A tryptophan on one of the target's helices marks this binding site, which runs across a largely hydrophobic surface to a short strand. The target is a bacterial GmrSD restriction endonuclease domain-containing protein, possibly a single domain of it, and the binder is a 70-residue miniprotein. All structures and binding effects described here are computed predictions, not measurements.

Target sequence: MREIRGDAKNIRSLLGGANHFECHSDEFGHRTDFAEYRNRIGGLLLLPKSFNASYGDLPYEKKREHYLKQNLLAQSLHKLAYENDPGFKRFVNESGLPFRPHPEFKKADLDARQALYGQIAEQVWSPENLLREVGS

Starting binder: SILLKLFKLFKKTKNKFYKDIIMFLIFLAIREARKKGDKKEIKEAKKIKKEMKELGYDYTFDGDEDEENQ

Here is the predicted structure of the unmutated complex.
């Protein structure tokens, strides 16, 4: 069988879809507040569609076990990436970025990831990188 | 455009972790363009998708069903 083709990647919220509002009733009083919050960048991951088909309805704690095999931002949610992945450990240490595992994912976790993603963007868009592209 | 700059950076970046980051930023920019209905950026996104596929990366930029509403 050929390699699976067409396994599209989509941006997904760690708080779940809009239909997960009731699951977060302890932190959100209104659907519009939940809808806005779930779309903030700190709660977003890029994941294969097959991941969401297989695991999308699981609670975060169960889904987290499957993030470990995924991209940087997904694996960084799991404590084992910090213990068992030397390349990831080296990257985190050298980057100076505030990565940490997230055993649960609530508003405070999303806010922390939002700050992390902002710092990542600053490193990617550093003036040195921008100047190098312009000057070439 | 921001998509073209991200794609140029993606192509020259060798570190797999930074490639993951840049890929995420590309998809995020495409998602925002679709939400806004920015036809110029959507056209650029299709071109970048084709080029990425030729490089052996990612197979589609189709949004998830929750995000399909421009």
């Amino acid at each position: 069988m050929r390699e699976i083709r067409g396994d599209a990647k989509n941006i997904r919220s760690l708080l779940g879809g809009a239909n997960h509002f009731e699951c977060h009733s302890d932190e959100f009083g209104h659907r519009t507040d939940f809808a806005e919050y779930r779309n903030r960048i700190g709660g977003l991951l890029l994941l294969p569609k097959s991941f969401n088909a297989s695991y999308g309805d699981l609670p975060y704690e169960k889904k987290r076990e499957h993030y470990l095999k995924q991209n940087l931002l997904a694996q960084s949610l799991h404590k084992l990436a910090y213990e068992n992945d030397p390349g990831f450990k080296r990257f985190v240490n050298e980057s100076g970025l505030p990565f940490r595992p997230h055993p649960e994912f609530k508003k405070a976790d999303l806010d922390a990831r939002q700050a992390l993603y902002g710092q990542i963007a600053e490193q990617v868009w550093s003036p040195e990188n921008l100047l190098r592209e312009v000057g070439s | 455009s921001i998509l073209l700059k991200l794609f140029k950076l993606f192509k020259k970046t060798k570190n797999k972790f930074y490639k993951d980051i840049i890929m995420f930023l590309i998809f995020l920019a495409i998602r925002e363009a679709r939400k806004k209905g920015d036809k110029k950026e959507i056209k650029e996104a299709k071109k970048i998708k084709k080029e990425m596929k030729e490089l052996g990366y990612d197979y589609t930029f189709d949004g998830d069903e929750d995000e399909e509403n421009q």

The binder's first helix rests on that tryptophan, Trp125, and its second helix lies across the hydrophobic surface. Each step edits the current lead, the best binder so far.

## Step 1

In the second helix, binder Ile21 touches target Leu72 and Ile120, and binder Phe27 touches target Ile11 and Leu46. What follows from p.Ile21Glu and p.Phe27Ala?

Prediction: Computed affinity decreases, and the edits are dropped. The binder shifts, losing these side chains' contacts with target Ile120 and Leu46. A charge among hydrophobic residues and a missing ring could both be costly.

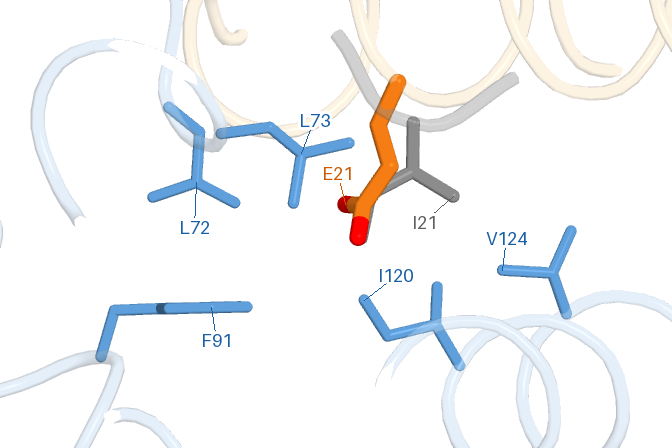
Binder p.Ile21Glu near target Leu72 and Ile120, with the old side chain gray, the new one orange and target residues blue. Throughout, dashed lines are the polar contacts of just the one model drawn; the text follows the consensus of the predictions, so the two can differ.

## Step 2

Binder Phe17 nestles against target Leu72, Gly87, Phe88 and Phe91, while binder loop residue Asp58 grazes target Lys9. How do p.Phe17Trp and p.Asp58Ala fare?

Prediction: Modelled affinity holds about level, and the current lead stays. Tryptophan keeps the same partners, suggesting that either aromatic ring fits.

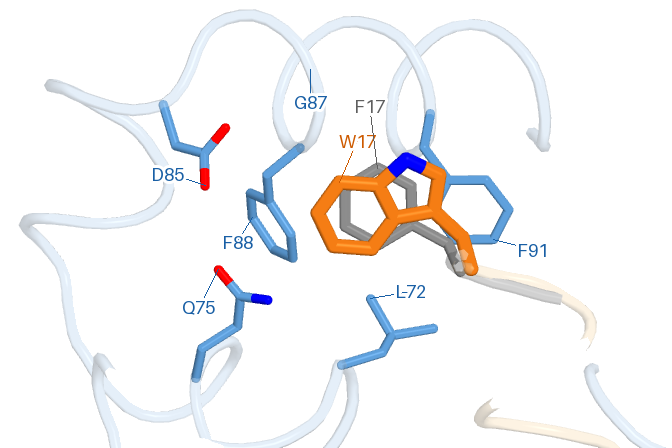
Binder p.Phe17Trp among target Leu72, Phe88 and Phe91.

## Step 3

Midway along the second helix, binder Phe24 meets target Leu44, Leu45, Leu73 and Tyr117. Binder Asp62 only brushes the target. What about p.Phe24Val with p.Asp62Ala?

Prediction: The pair decreases predicted affinity and is discarded. The binder moves, valine retains only target Leu73, and alanine has no stable partner. Valine is probably too small to replace the ring.

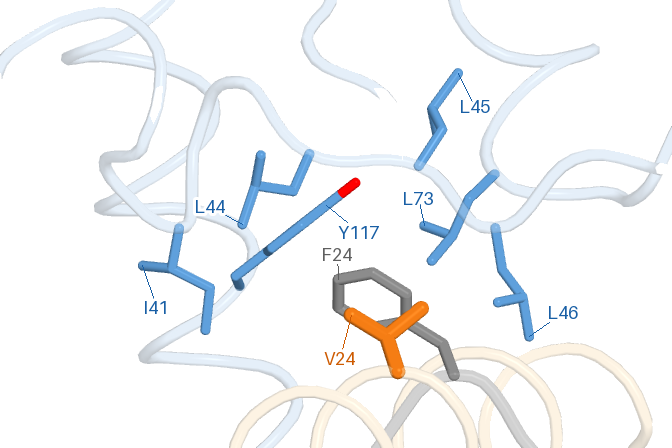
Binder p.Phe24Val with target Leu44, Leu45, Leu73 and Tyr117.

## Step 4

Binder Phe27 lies against target Ile11 and Leu46, and binder Glu67 forms a salt bridge with target Arg38. What do p.Phe27Asp and p.Glu67Met do?

Prediction: Expected affinity decreases, so neither is kept. Aspartate reaches only target Ile11, the salt bridge disappears, and binder Arg31 loses its hydrogen bond to target Asn39. Any of these losses may contribute.

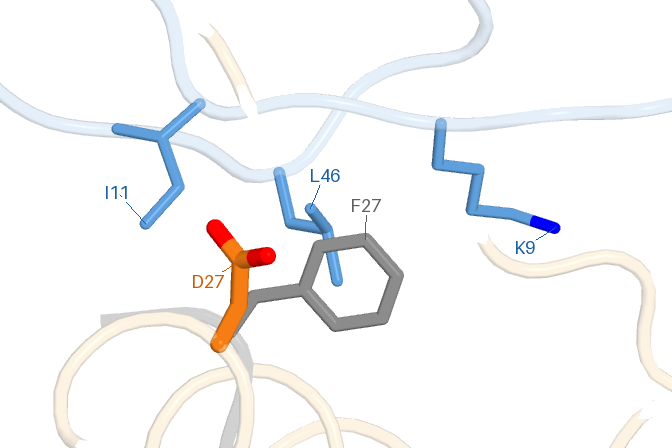
Binder p.Phe27Asp beside target Ile11 and Leu46.

## Step 5

Binder Phe24 sits among the target's leucines and Tyr117, while binder Asp66 skims target Arg12. Where do p.Phe24Ile and p.Asp66Val take the design?

Prediction: Modelled affinity decreases, leaving the current lead in place. Isoleucine touches target Leu46 and Leu73, and binder Asp20 loses its hydrogen bond to the target backbone. Hydrophobicity alone seems insufficient at binder position 24.

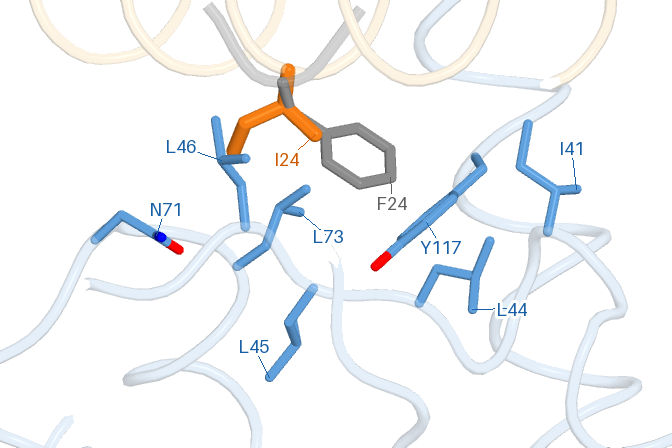
Binder p.Phe24Ile with target Leu46, Leu73 and Tyr117.

## Step 6

Binder Leu6 leans on target Trp125, and binder Glu65, in the last helix, grazes target Arg12. What comes of p.Leu6Thr and p.Glu65Pro?

Prediction: Computed affinity scarcely changes, and the pair is set aside. Threonine hydrogen-bonds to target Trp125, perhaps offsetting the lost leucine contact, while proline brushes target Arg38.

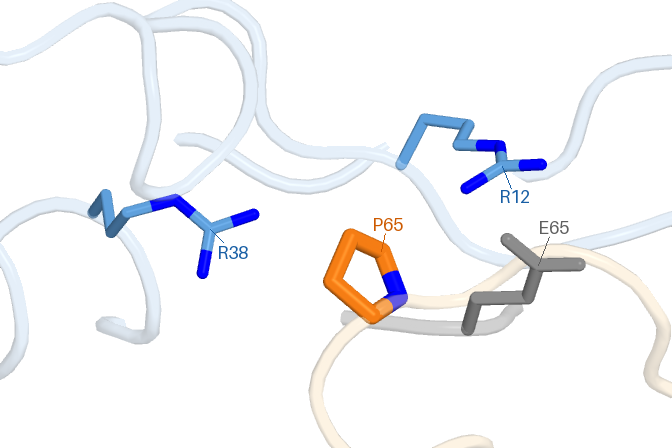
Binder p.Glu65Pro near target Arg12 and Arg38, with the old binder overlaid on the new pose.

## Step 7

Binder Lys8 has no lasting target contact, whereas binder Phe24 meets target Leu44, Leu45, Leu73 and Tyr117. How do p.Lys8Ser and p.Phe24Trp compare with the current lead?

Prediction: They decrease modelled affinity and are dropped. Tryptophan keeps only target Leu73 and Tyr117 as the binder shifts, suggesting that the larger ring fits awkwardly.

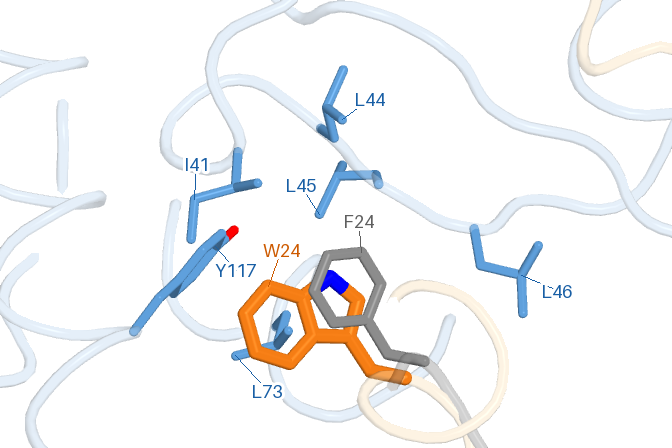
Binder p.Phe24Trp with target Leu44, Leu45, Leu73 and Tyr117.

## Step 8

Binder Tyr18 touches target Phe91 and hydrogen-bonds to target Gln123. Binder Asp20 meets target Asn71 and Leu72, hydrogen-bonding to the latter's backbone. What happens with p.Tyr18Gln and p.Asp20Thr?

Prediction: A large decrease in expected affinity rules the pair out. Both hydrogen bonds vanish, glutamine hardly reaches target Phe91, and threonine keeps only target Asn71. The two edits' effects cannot be separated.

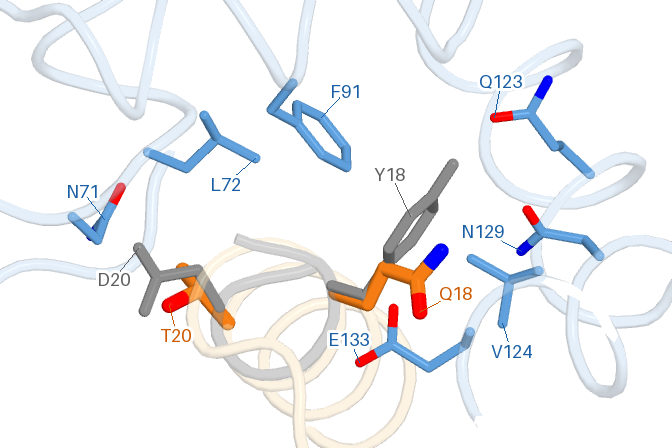
Binder p.Tyr18Gln and p.Asp20Thr with target Asn71, Leu72, Phe91 and Gln123.

## Step 9

Binder Tyr18 engages target Phe91 and Gln123, while Tyr59, on the binder's strand, skims target Asp7. What if the edits are p.Tyr18Phe and p.Tyr59Val?

Prediction: Computed affinity is about the same, and the current lead stands. In a shifted pose, phenylalanine keeps target Phe91 but cannot hydrogen-bond to target Gln123, so that bond appears dispensable.

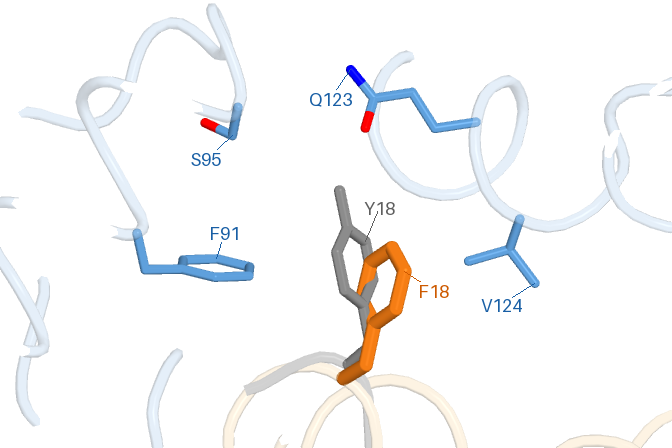
Binder p.Tyr18Phe near target Phe91 and Gln123.

## Step 10

Binder Phe27 covers target Ile11 and Leu46, and binder Asp66 lightly touches target Arg12. What is the effect of p.Phe27Met and p.Asp66Glu?

Prediction: Modelled affinity stays level, and neither is adopted. Methionine keeps both partners, unlike alanine or aspartate, and binder Asp58 gains a backbone hydrogen bond with target Lys9. A long hydrophobic side chain may suffice here.

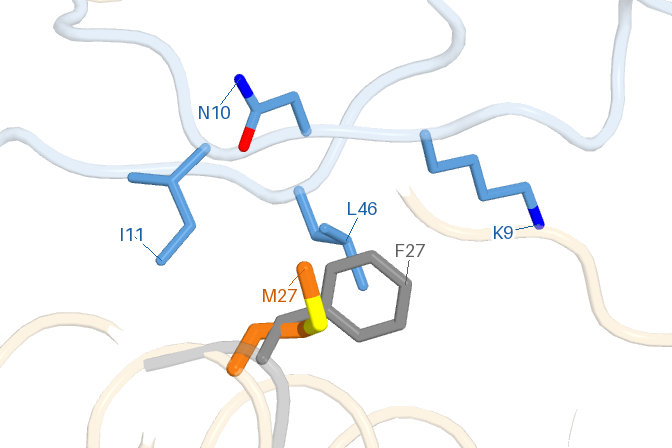
Binder p.Phe27Met beside target Ile11 and Leu46.

## Step 11

Neither Lys12 in the binder's first helix nor its loop residue Asp64 touches the target consistently. Do p.Lys12Glu and p.Asp64Ser matter?

Prediction: Expected affinity barely moves, so the current lead remains. Glutamate just grazes target Val134 and serine finds no partner, as might be expected of peripheral positions.

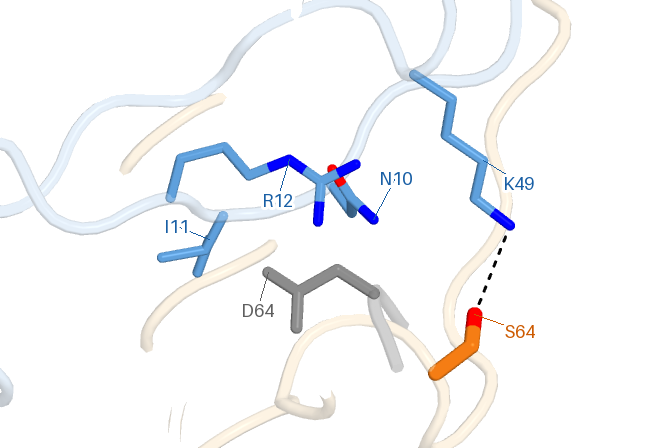
Binder p.Asp64Ser with target Asn10, Ile11, Arg12 and Lys49.

## Step 12

Binder Tyr18 rests on target Phe91 and bonds to target Gln123, while binder Glu65 brushes target Arg12. How do p.Tyr18Arg and p.Glu65Ile fare?

Prediction: Computed affinity increases greatly, and this design becomes the current lead. Arginine only grazes target Phe91, and isoleucine target Asn10 and Ile11, but the binder resettles. Its Leu25 gains target Ile120 and Ala121 and its Arg31 gains target Leu44, while its Phe24 and Phe27 lose some contacts. The new pose may be responsible, since the edited residues' own contacts do not explain the gain.

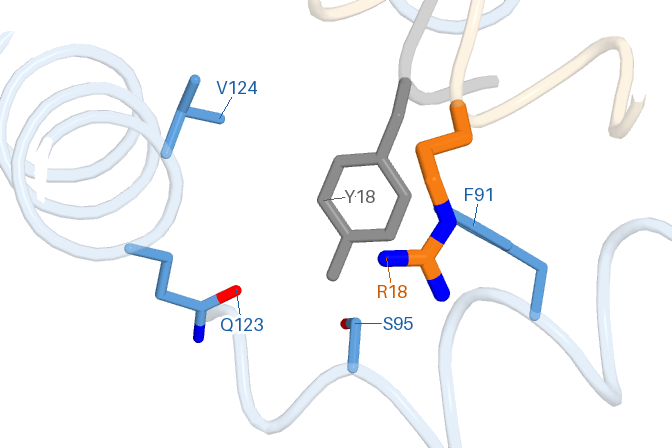
Binder p.Tyr18Arg near target Phe91 and Gln123.

## Step 13

Binder Tyr59 now lies along target Leu46, Leu47 and Pro48, and binder Ile65 skims target Asn10 and Ile11. What follows from p.Tyr59His and p.Ile65Thr?

Prediction: There is little change in modelled affinity, and the edits are left behind. Although the pose moves, histidine keeps the same partners, so either ring seems adequate. Threonine makes no lasting contact.

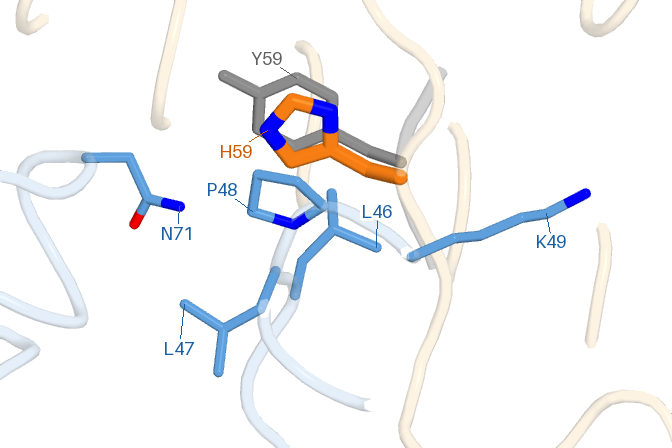
Binder p.Tyr59His along target Leu46, Leu47 and Pro48.

## Step 14

In the current lead, Leu6 touches target Trp125 and Leu130, and binder Phe24 touches target Leu73 and Tyr117. What about p.Leu6Gln with p.Phe24Tyr?

Prediction: Expected affinity decreases, and both are discarded. Glutamine hardly reaches target Trp125, while tyrosine keeps the ring's partners. The cost could lie in lost first-helix packing, a hydroxyl in hydrophobic surroundings, or both.

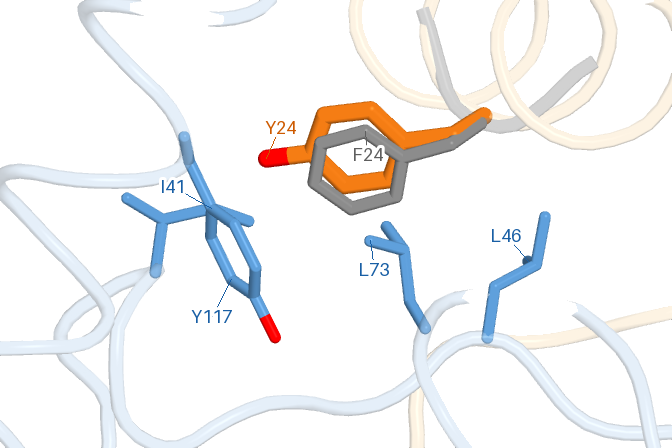
Binder p.Phe24Tyr beside target Leu73 and Tyr117.

## Step 15

Binder Leu25 meets target Ile120, Ala121 and Val124, while binder Glu67 now lacks a stable partner. What do p.Leu25Gln and p.Glu67Ala do?

Prediction: They leave computed affinity roughly unchanged and are not kept. Glutamine still touches target Ala121 and Val124, so its carbon chain may partly stand in for leucine.

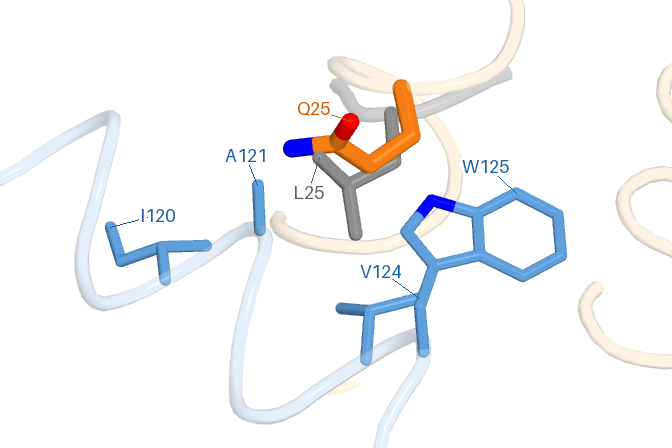
Binder p.Leu25Gln with target Ile120, Ala121 and Val124.

## Step 16

Binder Phe17 sits against target Leu72, Gly87, Phe88 and Phe91, and binder Asp20 hydrogen-bonds to the backbone of target Leu72. What comes of p.Phe17Leu and p.Asp20Phe?

Prediction: Modelled affinity decreases sharply, and the current lead stays. Leucine merely brushes target Leu72, and the new phenylalanine meets target Leu46 and Asn71 without the hydrogen bond. The shifted binder also loses a backbone bond between its Asp58 and target Lys49. Removing an aromatic anchor and a polar one together probably explains the loss.

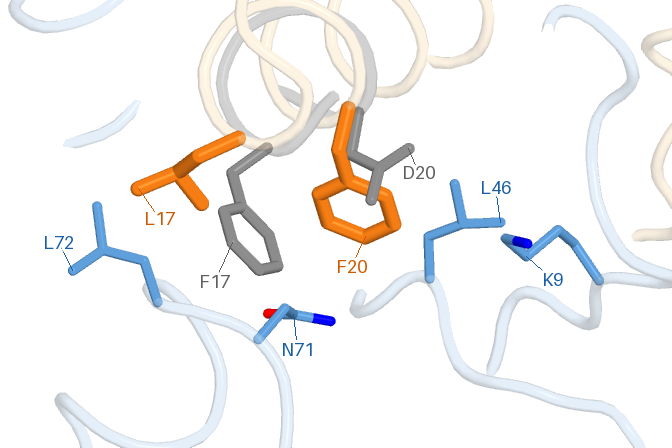
Binder p.Phe17Leu and p.Asp20Phe near target Leu46, Asn71 and Leu72, with the old binder overlaid on the new pose.

## Step 17

Binder Lys5 grazes target Leu130, and binder Ile21 touches target Leu72 and Phe91. What happens with p.Lys5Ile and p.Ile21Met?

Prediction: The pair increases expected affinity and is carried forward. The new isoleucine rests on target Trp125, while methionine keeps both old partners and adds target Leu97, Ile120 and Val124. Fuller hydrophobic packing is the likely reason, though neither edit can be credited alone.

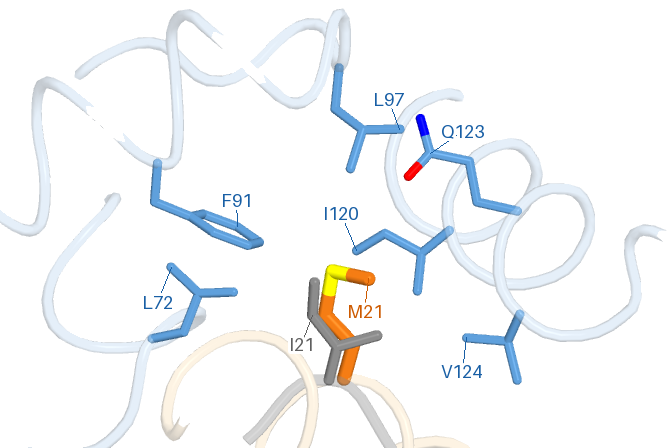
Binder p.Ile21Met among target Leu72, Phe91, Leu97, Ile120 and Val124.

## What this target wants

The best design carries p.Lys5Ile, p.Tyr18Arg, p.Ile21Met and p.Glu65Ile, and its predicted affinity is far higher than at the start, with a confidently modelled interface.

Final binder: SILLILFKLFKKTKNKFRKDMIMFLIFLAIREARKKGDKKEIKEAKKIKKEMKELGYDYTFDGDIDEENQ

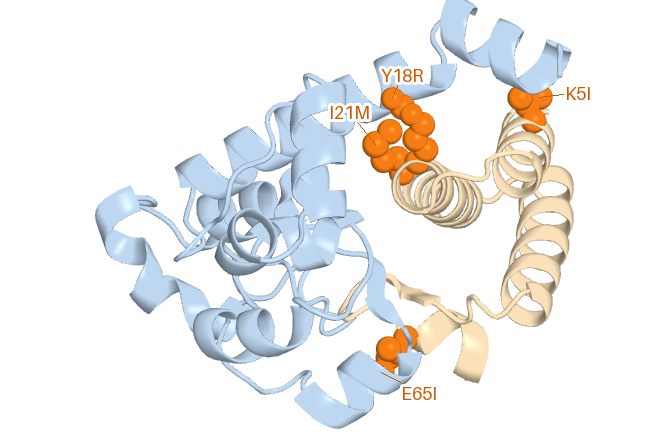
The final complex, with the target pale blue, the binder pale orange and side chains that differ from the start as orange spheres.

Because the edits come in pairs, lessons about single positions are inferences. The predictions favor a mostly hydrophobic second helix in the binder: an aromatic ring at 17 against target Phe88 and Phe91, methionine at 21 reaching between target Leu72 and Val124, phenylalanine at 24 against target Leu73 and Tyr117, and phenylalanine or methionine at 27 over target Leu46. Amid these, binder Asp20 supplies a hydrogen bond to the backbone of target Leu72.

Around that helix, the favored design sets its Ile2, Ile5 and Leu6 against target Trp125, and pairs the backbone of its Asp58, Thr60 and Asp62 with target Lys49, Leu47 and Leu45. Binder Arg18 and Ile65 are favored together, for reasons that remain unclear.

The predictions argue against replacing binder Asp20 or Phe24, shrinking its Phe17 or Phe27 until contacts are lost, and placing acidic side chains at binder positions 21 or 27.